# Shaping a Nanobody Against an XRE Family Regulator

An arginine at the end of a helix marks a site on a bacterial transcriptional regulator of the XRE family. Around it, this target presents leucines, acidic side chains and exposed loop backbone to a nanobody binder.

Target sequence: MHDYDIRSKIGLRIKELRAERGVSQEEFANLIGMSRSYFGEVETGKRNVAAVNLEKIAKGLGVSLAEFFDSEFFGE

Starting nanobody: QVQLQESGGGLVQAGGSLRLSCAASGRDISITFAGWYRQAPGKERELVATIMTEDSTLYADSVRGRFTIARDNAKNTVYLQMNSLNPEDTAVYYCNAFIRAGGYYRTTKYWGQGTQVTVSS

This is the structural model for those sequences.
């Protein structure tokens, strides 16, 4: 079963949006100036992403934070 | 309704240049993420170049140093400048864009219909 905590939901949403854009994990981390290790841990749900870093990720994906969280991943 | 229109393709001699354009039409729109893809006959579509927020760019290795992606937000247009073309660049080129329209916070993914680029030796 899925891990349902917020870290995992955020990671899955990032992966979904990144895959839609055809950019690899390494390429995306480099493009937004974020550590490859840190970003990998965020995307796999192992890290409680800092809000400033989440905003950086969303900006790089071309979405607002409102759109980032507008997903069934975050519903009940 | 939003539409993407590619233009600028055609036949060019090896070593030549072409500039592709991808214009998004629609009211109160902005392009938030865009790229160019290409598909040669019998092959899968492949990424050529991507432009992200603040003009961050990414290029496929096969085109790095020869192609340049750029955008003009006032015209809602994304460009691909293709220099030093060779026959292996022959393909249908597709524009892909994520576009925010009106007062919506959501973006929607659009594909153009494609423009043929043919590079002769």
């Amino acid at each position: 079963m899925h891990d349902y905590d917020i870290r995992s939901k955020i990671g899955l949403r990032i992966k979904e949006l990144r895959a839609e854009r055809g950019v690899s994990q390494e390429e995306f981390a480099n493009l937004i100036g974020m550590s490859r290790s840190y970003f990998g841990e965020v995307e796999t749900g192992k890290r409680n992403v800092a809000a400033v870093n989440l905003e950086k990720i969303a900006k790089g994906l071309g979405v607002s934070l409102a759109e980032f969280f507008d997903s069934e991943f975050f519903g009940e | 309704q939003v539409q993407l229109q590619e233009s600028g393709g055609g036949l060019v001699q090896a070593g030549g240049s072409l500039r592709l354009s991808c214009a998004a039409s629609g009211r109160d729109i902005s392009i938030t993420f865009a790229g160019w893809y290409r598909q040669a006959p019998g092959k899968e579509r492949e990424l050529v170049a991507t432009i992200m927020t603040e003009d961050s760019t990414l290029y496929a290795d096969s085109v790095r140093g020869r192609f340049t992606i750029a955008r003009d937000n006032a015209k809602n247009t994304v460009y691909l400048q293709m220099n030093s073309l060779n026959p292996e660049d022959t393909a249908v080129y597709y524009c892909n864009a994520f576009i925010r329209a009106g007062g919506y916070y959501r973006t929607t993914k659009y594909w153009g219909q494609g423009t043929q680029v043919t590079v002769s030796s």

The structures and binding effects described here are a prediction model's estimates, presumably sensible but never measured.

Numbering runs sequentially along each chain, without an antibody scheme, and residues belong to the nanobody unless labelled as the target's. The arginine, target Arg21, lies against Phe33 and Phe98 of the binding loops CDR1 and CDR3, while framework Tyr37 hydrogen-bonds to its backbone. Each trial modifies the working design, the best so far, and is judged against it.

## Around the target's arginine

Trial 1 combines Phe33→Tyr, Thr53→Asn and Leu58→Arg, and ranks lower. In the working design, Phe33 rests on target Arg21, while in CDR2 Thr53 hydrogen-bonds to the backbone of target Lys59 and Leu58 covers target Glu27 and Leu31. The variant cannot be placed reliably, so the cause remains open.

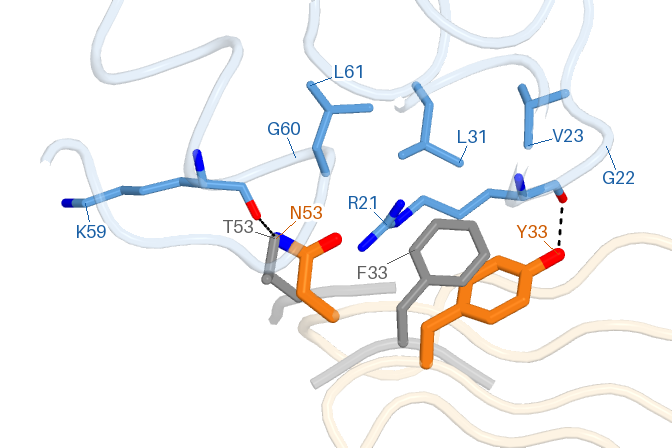
Phe33→Tyr and Thr53→Asn near target Arg21 and Lys59, with old side chains gray, new ones orange and target residues blue. Dashes in these pictures mark polar contacts in a single prediction; only those that persist from model to model count as bonds in the text.

In trial 2, Phe33→Pro, Phe98→Leu and Tyr105→Asp are predicted to be strongly deleterious. They remove the aromatic rings that meet target Glu20, Arg21 and Ala66. No dependable structure emerges, but lost packing is a plausible cause, and proline may also distort the backbone.

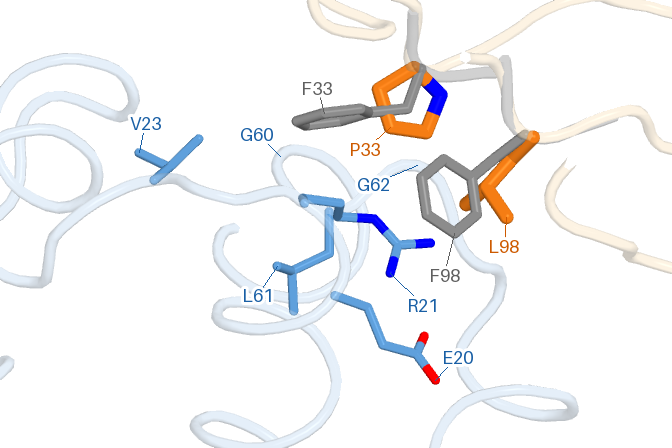
Phe33→Pro and Phe98→Leu, overlaid on the working design's pose beside target Glu20 and Arg21.

Trial 3 makes Thr53→Ser, Thr57→Val and Phe98→Met, and comes out behind in the prediction. Serine retains a hydroxyl, and Thr57 only grazes target Leu31. Suspicion therefore falls on exchanging the flat ring at 98 for a flexible chain, although the new contacts are uncertain.

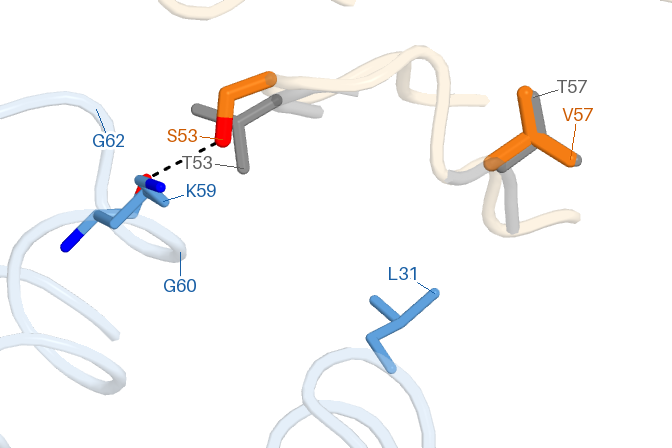
Thr53→Ser and Thr57→Val with target Leu31 and Lys59.

For trial 4, with Thr53→Pro, Phe98→Asn and Lys109→Ala, the predicted effect is negative. Proline and alanine cannot reproduce the side-chain hydrogen bonds to the backbone of target Lys59 and Glu20, and asparagine offers less packing surface than phenylalanine. Without a reliable pose, these possible causes cannot be separated.

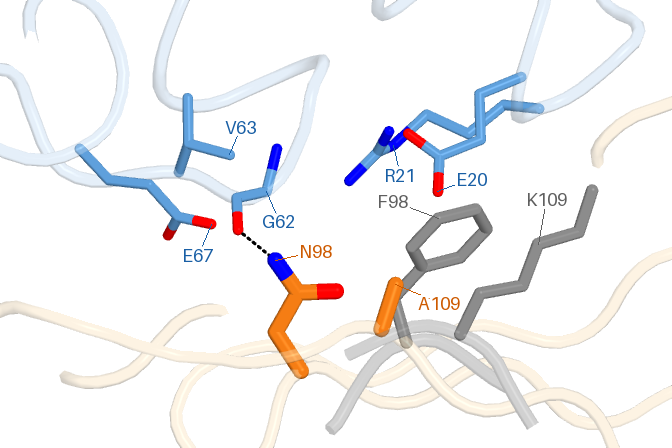
Phe98→Asn and Lys109→Ala near target Glu20 and Arg21.

Phe33→Ser, Phe98→Arg and Arg106→Tyr, in trial 5, rank far lower. The rings beside target Arg21 disappear, as does the charge that lets Arg106 form a salt bridge with target Asp70. Arginine at 98 might also repel target Arg21, though the binding geometry is unresolved.

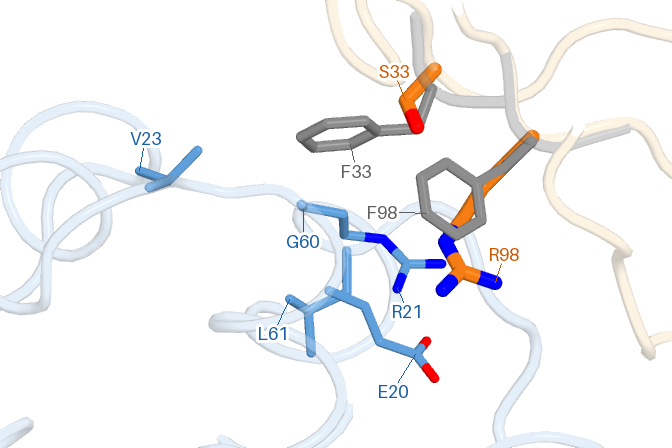
Phe98→Arg and Phe33→Ser, superimposed on the working design's pose near target Glu20 and Arg21.

Trial 6 pairs Phe33→Met with Glu54→Phe and is predicted to destabilize the complex. Methionine keeps position 33 hydrophobic but lacks a flat face for target Arg21, and phenylalanine cannot preserve the salt bridge from Glu54 to target Lys59. Either could matter, since the variant has no clear placement.

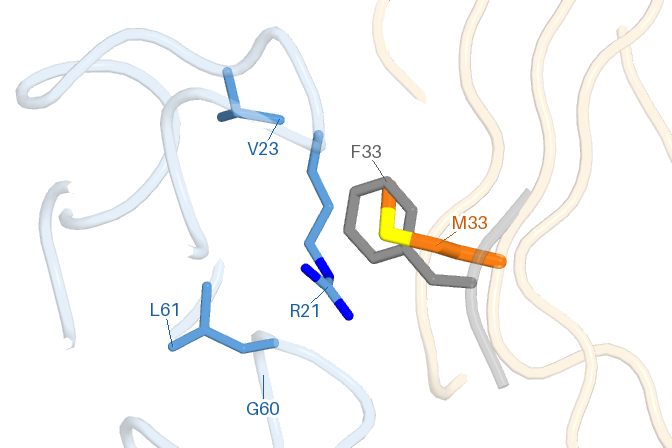
Phe33→Met among target Arg21, Val23, Gly60 and Leu61.

With Phe33→Leu and Thr107→Ala, trial 7 ranks lower. Thr107 hydrogen-bonds to target Glu67 through its backbone and its hydroxyl. Alanine lacks that hydroxyl and leucine lacks the ring that meets target Arg21, so both patches may suffer, although no trustworthy structure confirms this.

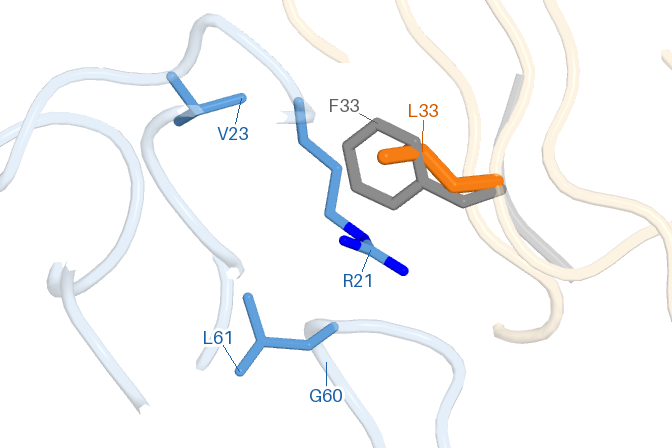
Phe33→Leu, laid onto the working design's pose beside target Arg21 and Leu61.

## The CDR3 and CDR2 flanks

Trial 8 introduces Tyr105→Ile, Arg106→His and Thr107→Ala, and its predicted effect is negative. This CDR3 stretch runs along target Ala66, Glu67 and Asp70. The new arrangement is uncertain, but mostly neutral histidine and nonpolar alanine seem poorer partners for an acidic surface.

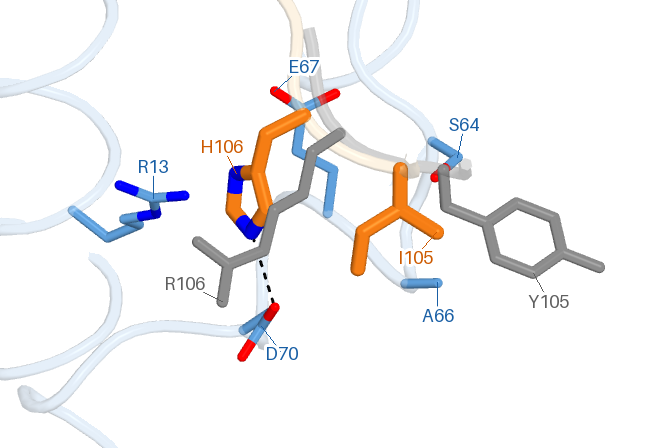
Tyr105→Ile and Arg106→His with target Ala66, Glu67 and Asp70.

In trial 9, Ser56→Thr, Thr57→Ile and Phe98→Leu come out behind in the prediction. Ser56 and Thr57 merely brush target Leu31, whereas Phe98 lies against target Glu20 and Arg21. Losing the ring is again a likely explanation, though the pose is unreliable and added bulk in CDR2 could contribute.

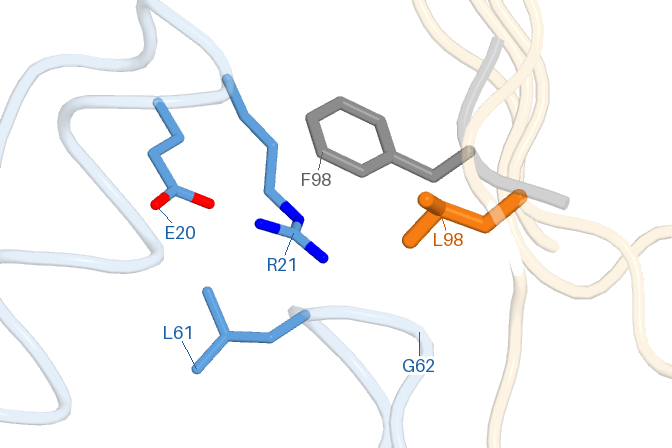
Phe98→Leu beside target Glu20 and Arg21.

Trial 10, Leu58→Gly with Arg100→Thr, is predicted to be neutral. Glycine gives up the packing against target Glu27 and only skims target Leu31, while threonine loses the hydrogen bond from Arg100 to the backbone of target Gly62. These contacts appear dispensable. The starting sequence remains the working design.

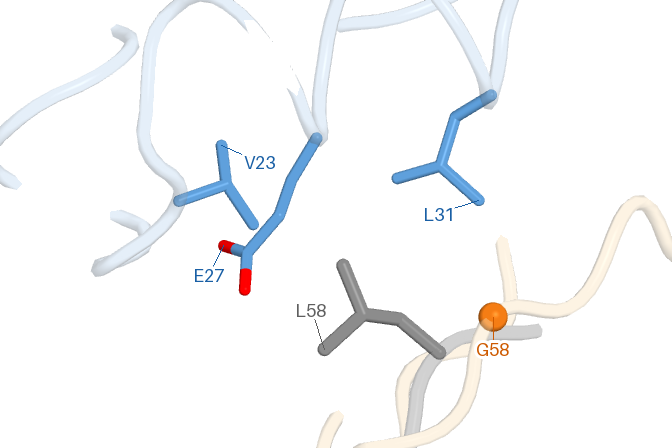
Leu58→Gly near target Val23, Glu27 and Leu31.

## Between target Arg21 and Gly62

Trial 11 combines Phe33→Tyr, Thr53→Glu and Glu54→Val, and is predicted to be beneficial. Tyr33 keeps the contact with target Arg21 and also reaches target Gly60 and Leu61, while positions 53 and 54 release target Lys59. Elsewhere, Met52 gains target Ile32, Leu58 leaves target Leu31, and Arg100 loses its hydrogen bond.

Broader packing may outweigh the lost polar contacts. Tyrosine also appears in the lower-ranked trial 1, however, so its companions evidently matter. All three replacements enter the working design.

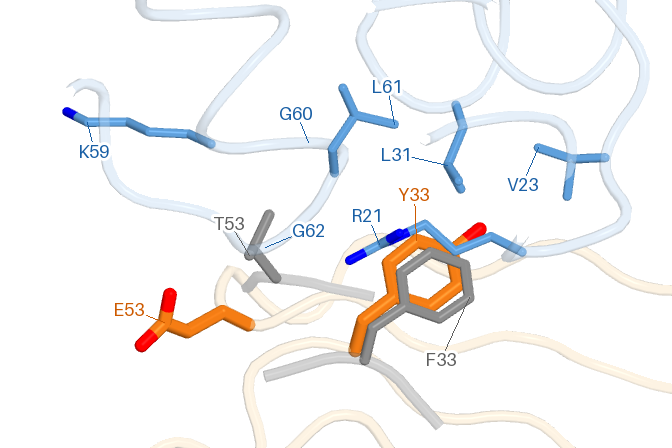
Phe33→Tyr and Thr53→Glu with target Arg21, Lys59, Gly60 and Leu61.

Thr32→Arg, Phe98→Tyr and Thr107→Tyr, in trial 12, are predicted to destabilize the complex severely. Thr32 hydrogen-bonds to the backbone of target Gly62, and Thr107 to target Glu67. Every replacement is larger than the residue it displaces, which suggests crowding, but there is no credible pose to show it.

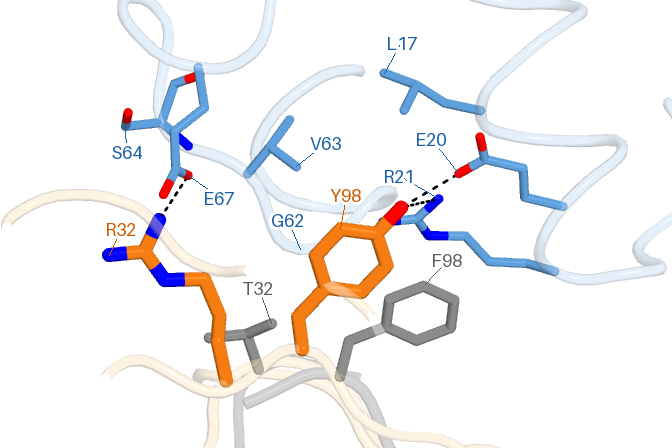
Phe98→Tyr and Thr32→Arg near target Glu20, Arg21 and Gly62.

## The target's Leu31 edge and acidic patch

Trial 13 makes Ser30→Thr and Ser56→Asn, and comes out ahead in the prediction. Position 30 in CDR1 has no lasting target contact in either form. Ser56, which by now rests against target Leu31, gives way to a longer amide that hydrogen-bonds to that residue's backbone. Lys109 also gains a salt bridge with target Glu20. Either interaction could explain the gain, and both replacements are kept.

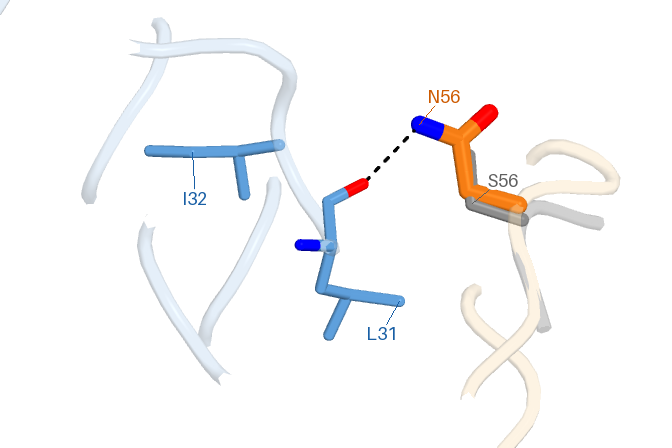
Ser56→Asn beside target Leu31 and Ile32.

In trial 14, Phe98→Asp, Tyr105→Leu and Arg106→Tyr rank far lower. In the working design, Tyr105 now spans target Ala66, Glu67 and Asp70 and hydrogen-bonds to the last, which also pairs with Arg106. The variant's placement is unknown, but removing these partners while putting a negative charge near target Glu20 probably suits the site poorly.

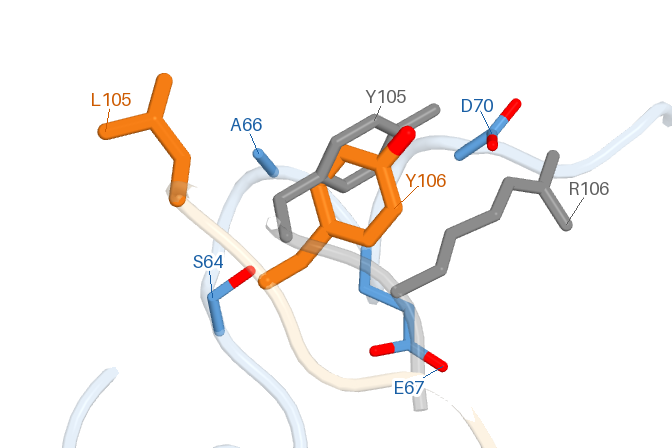
Tyr105→Leu and Arg106→Tyr with target Ala66, Glu67 and Asp70.

For trial 15, with Met52→Thr, Asp55→Gly and Lys109→Gln, the predicted effect is positive. Met52 touches target Leu31, Ile32 and Gly60, of which threonine retains only the leucine. Gln109 gives up the salt bridge and just brushes target Glu20, and position 55 has no stable contact before or after.

Tyr33 does extend to target Leu31, but the contacts do not readily explain the gain. Glycine may let CDR2 turn more comfortably. All three replacements are carried forward.

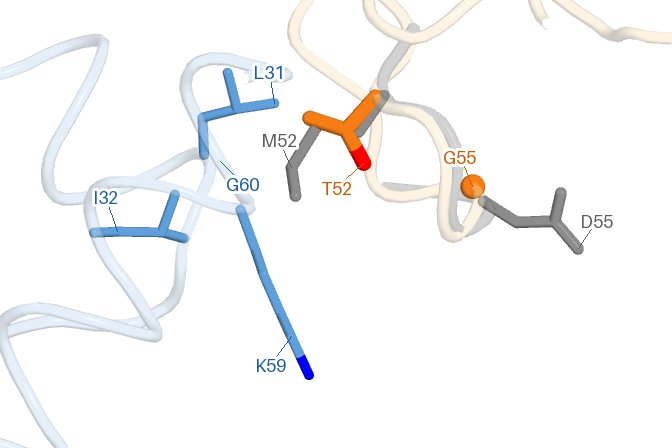
Met52→Thr and Asp55→Gly near target Leu31, Ile32 and Gly60.

## The aromatic contacts and their neighbours

Trial 16 introduces Tyr33→Arg, Leu58→Tyr and Arg106→Lys, and is predicted to be strongly deleterious. Tyr33 nestles among target Arg21, Leu31, Gly60 and Leu61, where arginine would presumably meet both a like charge and nonpolar surface. With no settled pose, the changes facing target Glu27 at position 58 and target Asp70 at position 106 also remain suspects.

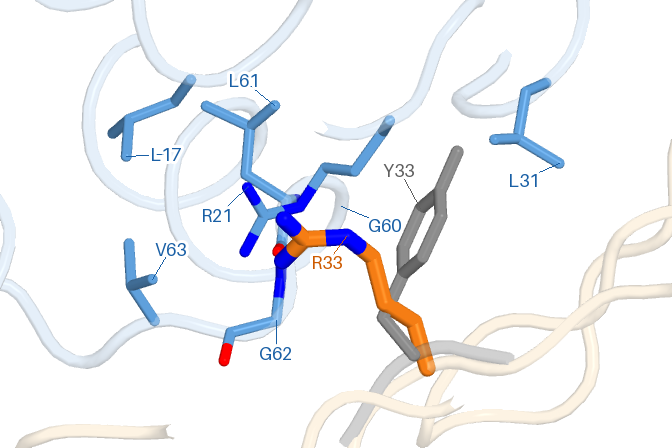
Tyr33→Arg, overlaid on the working design's pose among target Arg21, Leu31, Gly60 and Leu61.

With Phe98→Trp, Arg100→Leu and Tyr105→Asn, trial 17 ranks about level and is not adopted. Tryptophan preserves the packing against target Glu20 and Arg21, and Leu100 loses only a glancing contact with target Gly62. Asn105 surrenders the tyrosine's packing and hydrogen bond, just skimming target Ser64 and Glu67. Meanwhile Arg106 gains a hydrogen bond to the backbone of target Asp70 but approaches the like charge of target Arg13. Gains and losses may cancel.

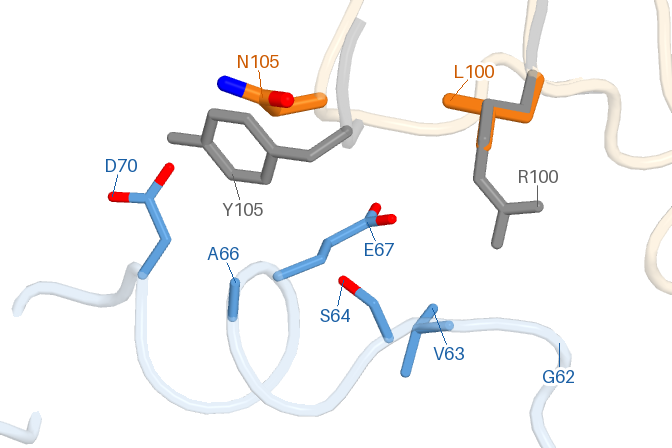
Tyr105→Asn and Arg100→Leu with target Gly62, Ser64, Glu67 and Asp70.

Trial 18 combines Tyr33→Ile, Thr57→Lys and Leu58→Asp, and comes out far behind in the prediction. Ile33 holds target Arg21 but loses target Leu31, Gly60 and Leu61. Asp58 puts a negative charge beside target Glu27, while Lys57, like threonine, scarcely reaches target Leu31. Reduced packing and repulsion probably share responsibility.

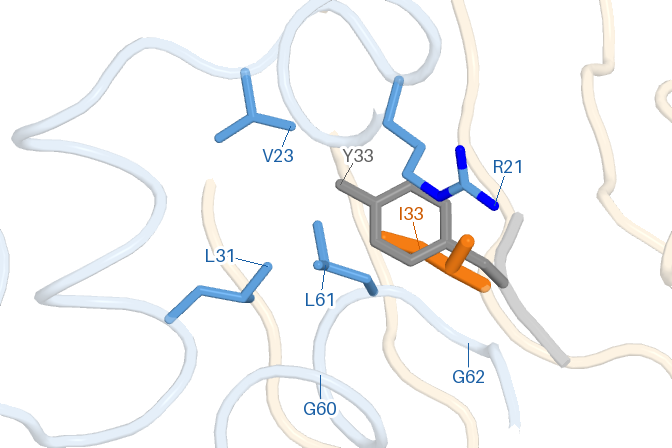
Tyr33→Ile among target Arg21, Leu31, Gly60 and Leu61.

## The whole interface

The best design is the product of trial 15, carrying Ser30→Thr, Phe33→Tyr, Met52→Thr, Thr53→Glu, Glu54→Val, Asp55→Gly, Ser56→Asn and Lys109→Gln. It ranks far higher than the start, and its interface is predicted with moderate confidence.

Final nanobody: QVQLQESGGGLVQAGGSLRLSCAASGRDITITYAGWYRQAPGKERELVATITEVGNTLYADSVRGRFTIARDNAKNTVYLQMNSLNPEDTAVYYCNAFIRAGGYYRTTQYWGQGTQVTVSS

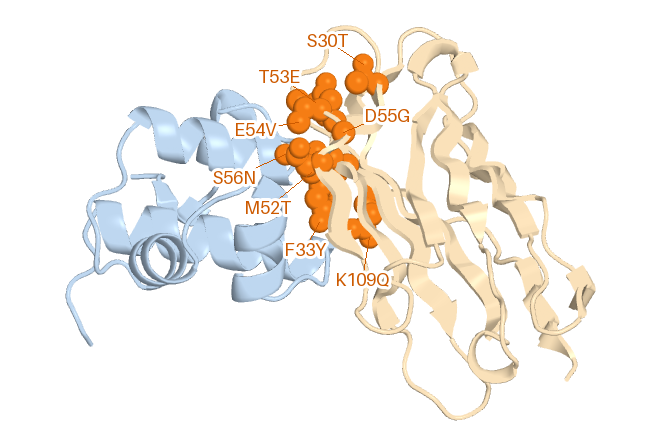
The final complex, with the target pale blue, the nanobody pale orange and side chains that differ from the start as orange spheres.

Because every trial changes several residues, preferences at single positions are inferences. The predictions favor aromatic rings around target Arg21: tyrosine at 33, which also reaches target Leu31, Gly60 and Leu61, and phenylalanine at 98, where tryptophan appears tolerable. They retain hydrogen bonds to the target's backbone from Thr32, Asn56 and the unvaried Tyr37, with Thr52 against target Leu31. Along target Glu67 and Asp70, they favor the positive charge of Arg106 and the small hydroxyl side chain of Thr107. Tyr105 adds packing there but may be replaceable, and the contacts of positions 53, 54, 100 and 109 appear optional.

The predictions disfavor combinations that put a nonaromatic residue at 33 or 98, add bulk at 32 and 107, or remove Arg106. They also argue against placing like charges beside target Arg21, Glu20 or Glu27.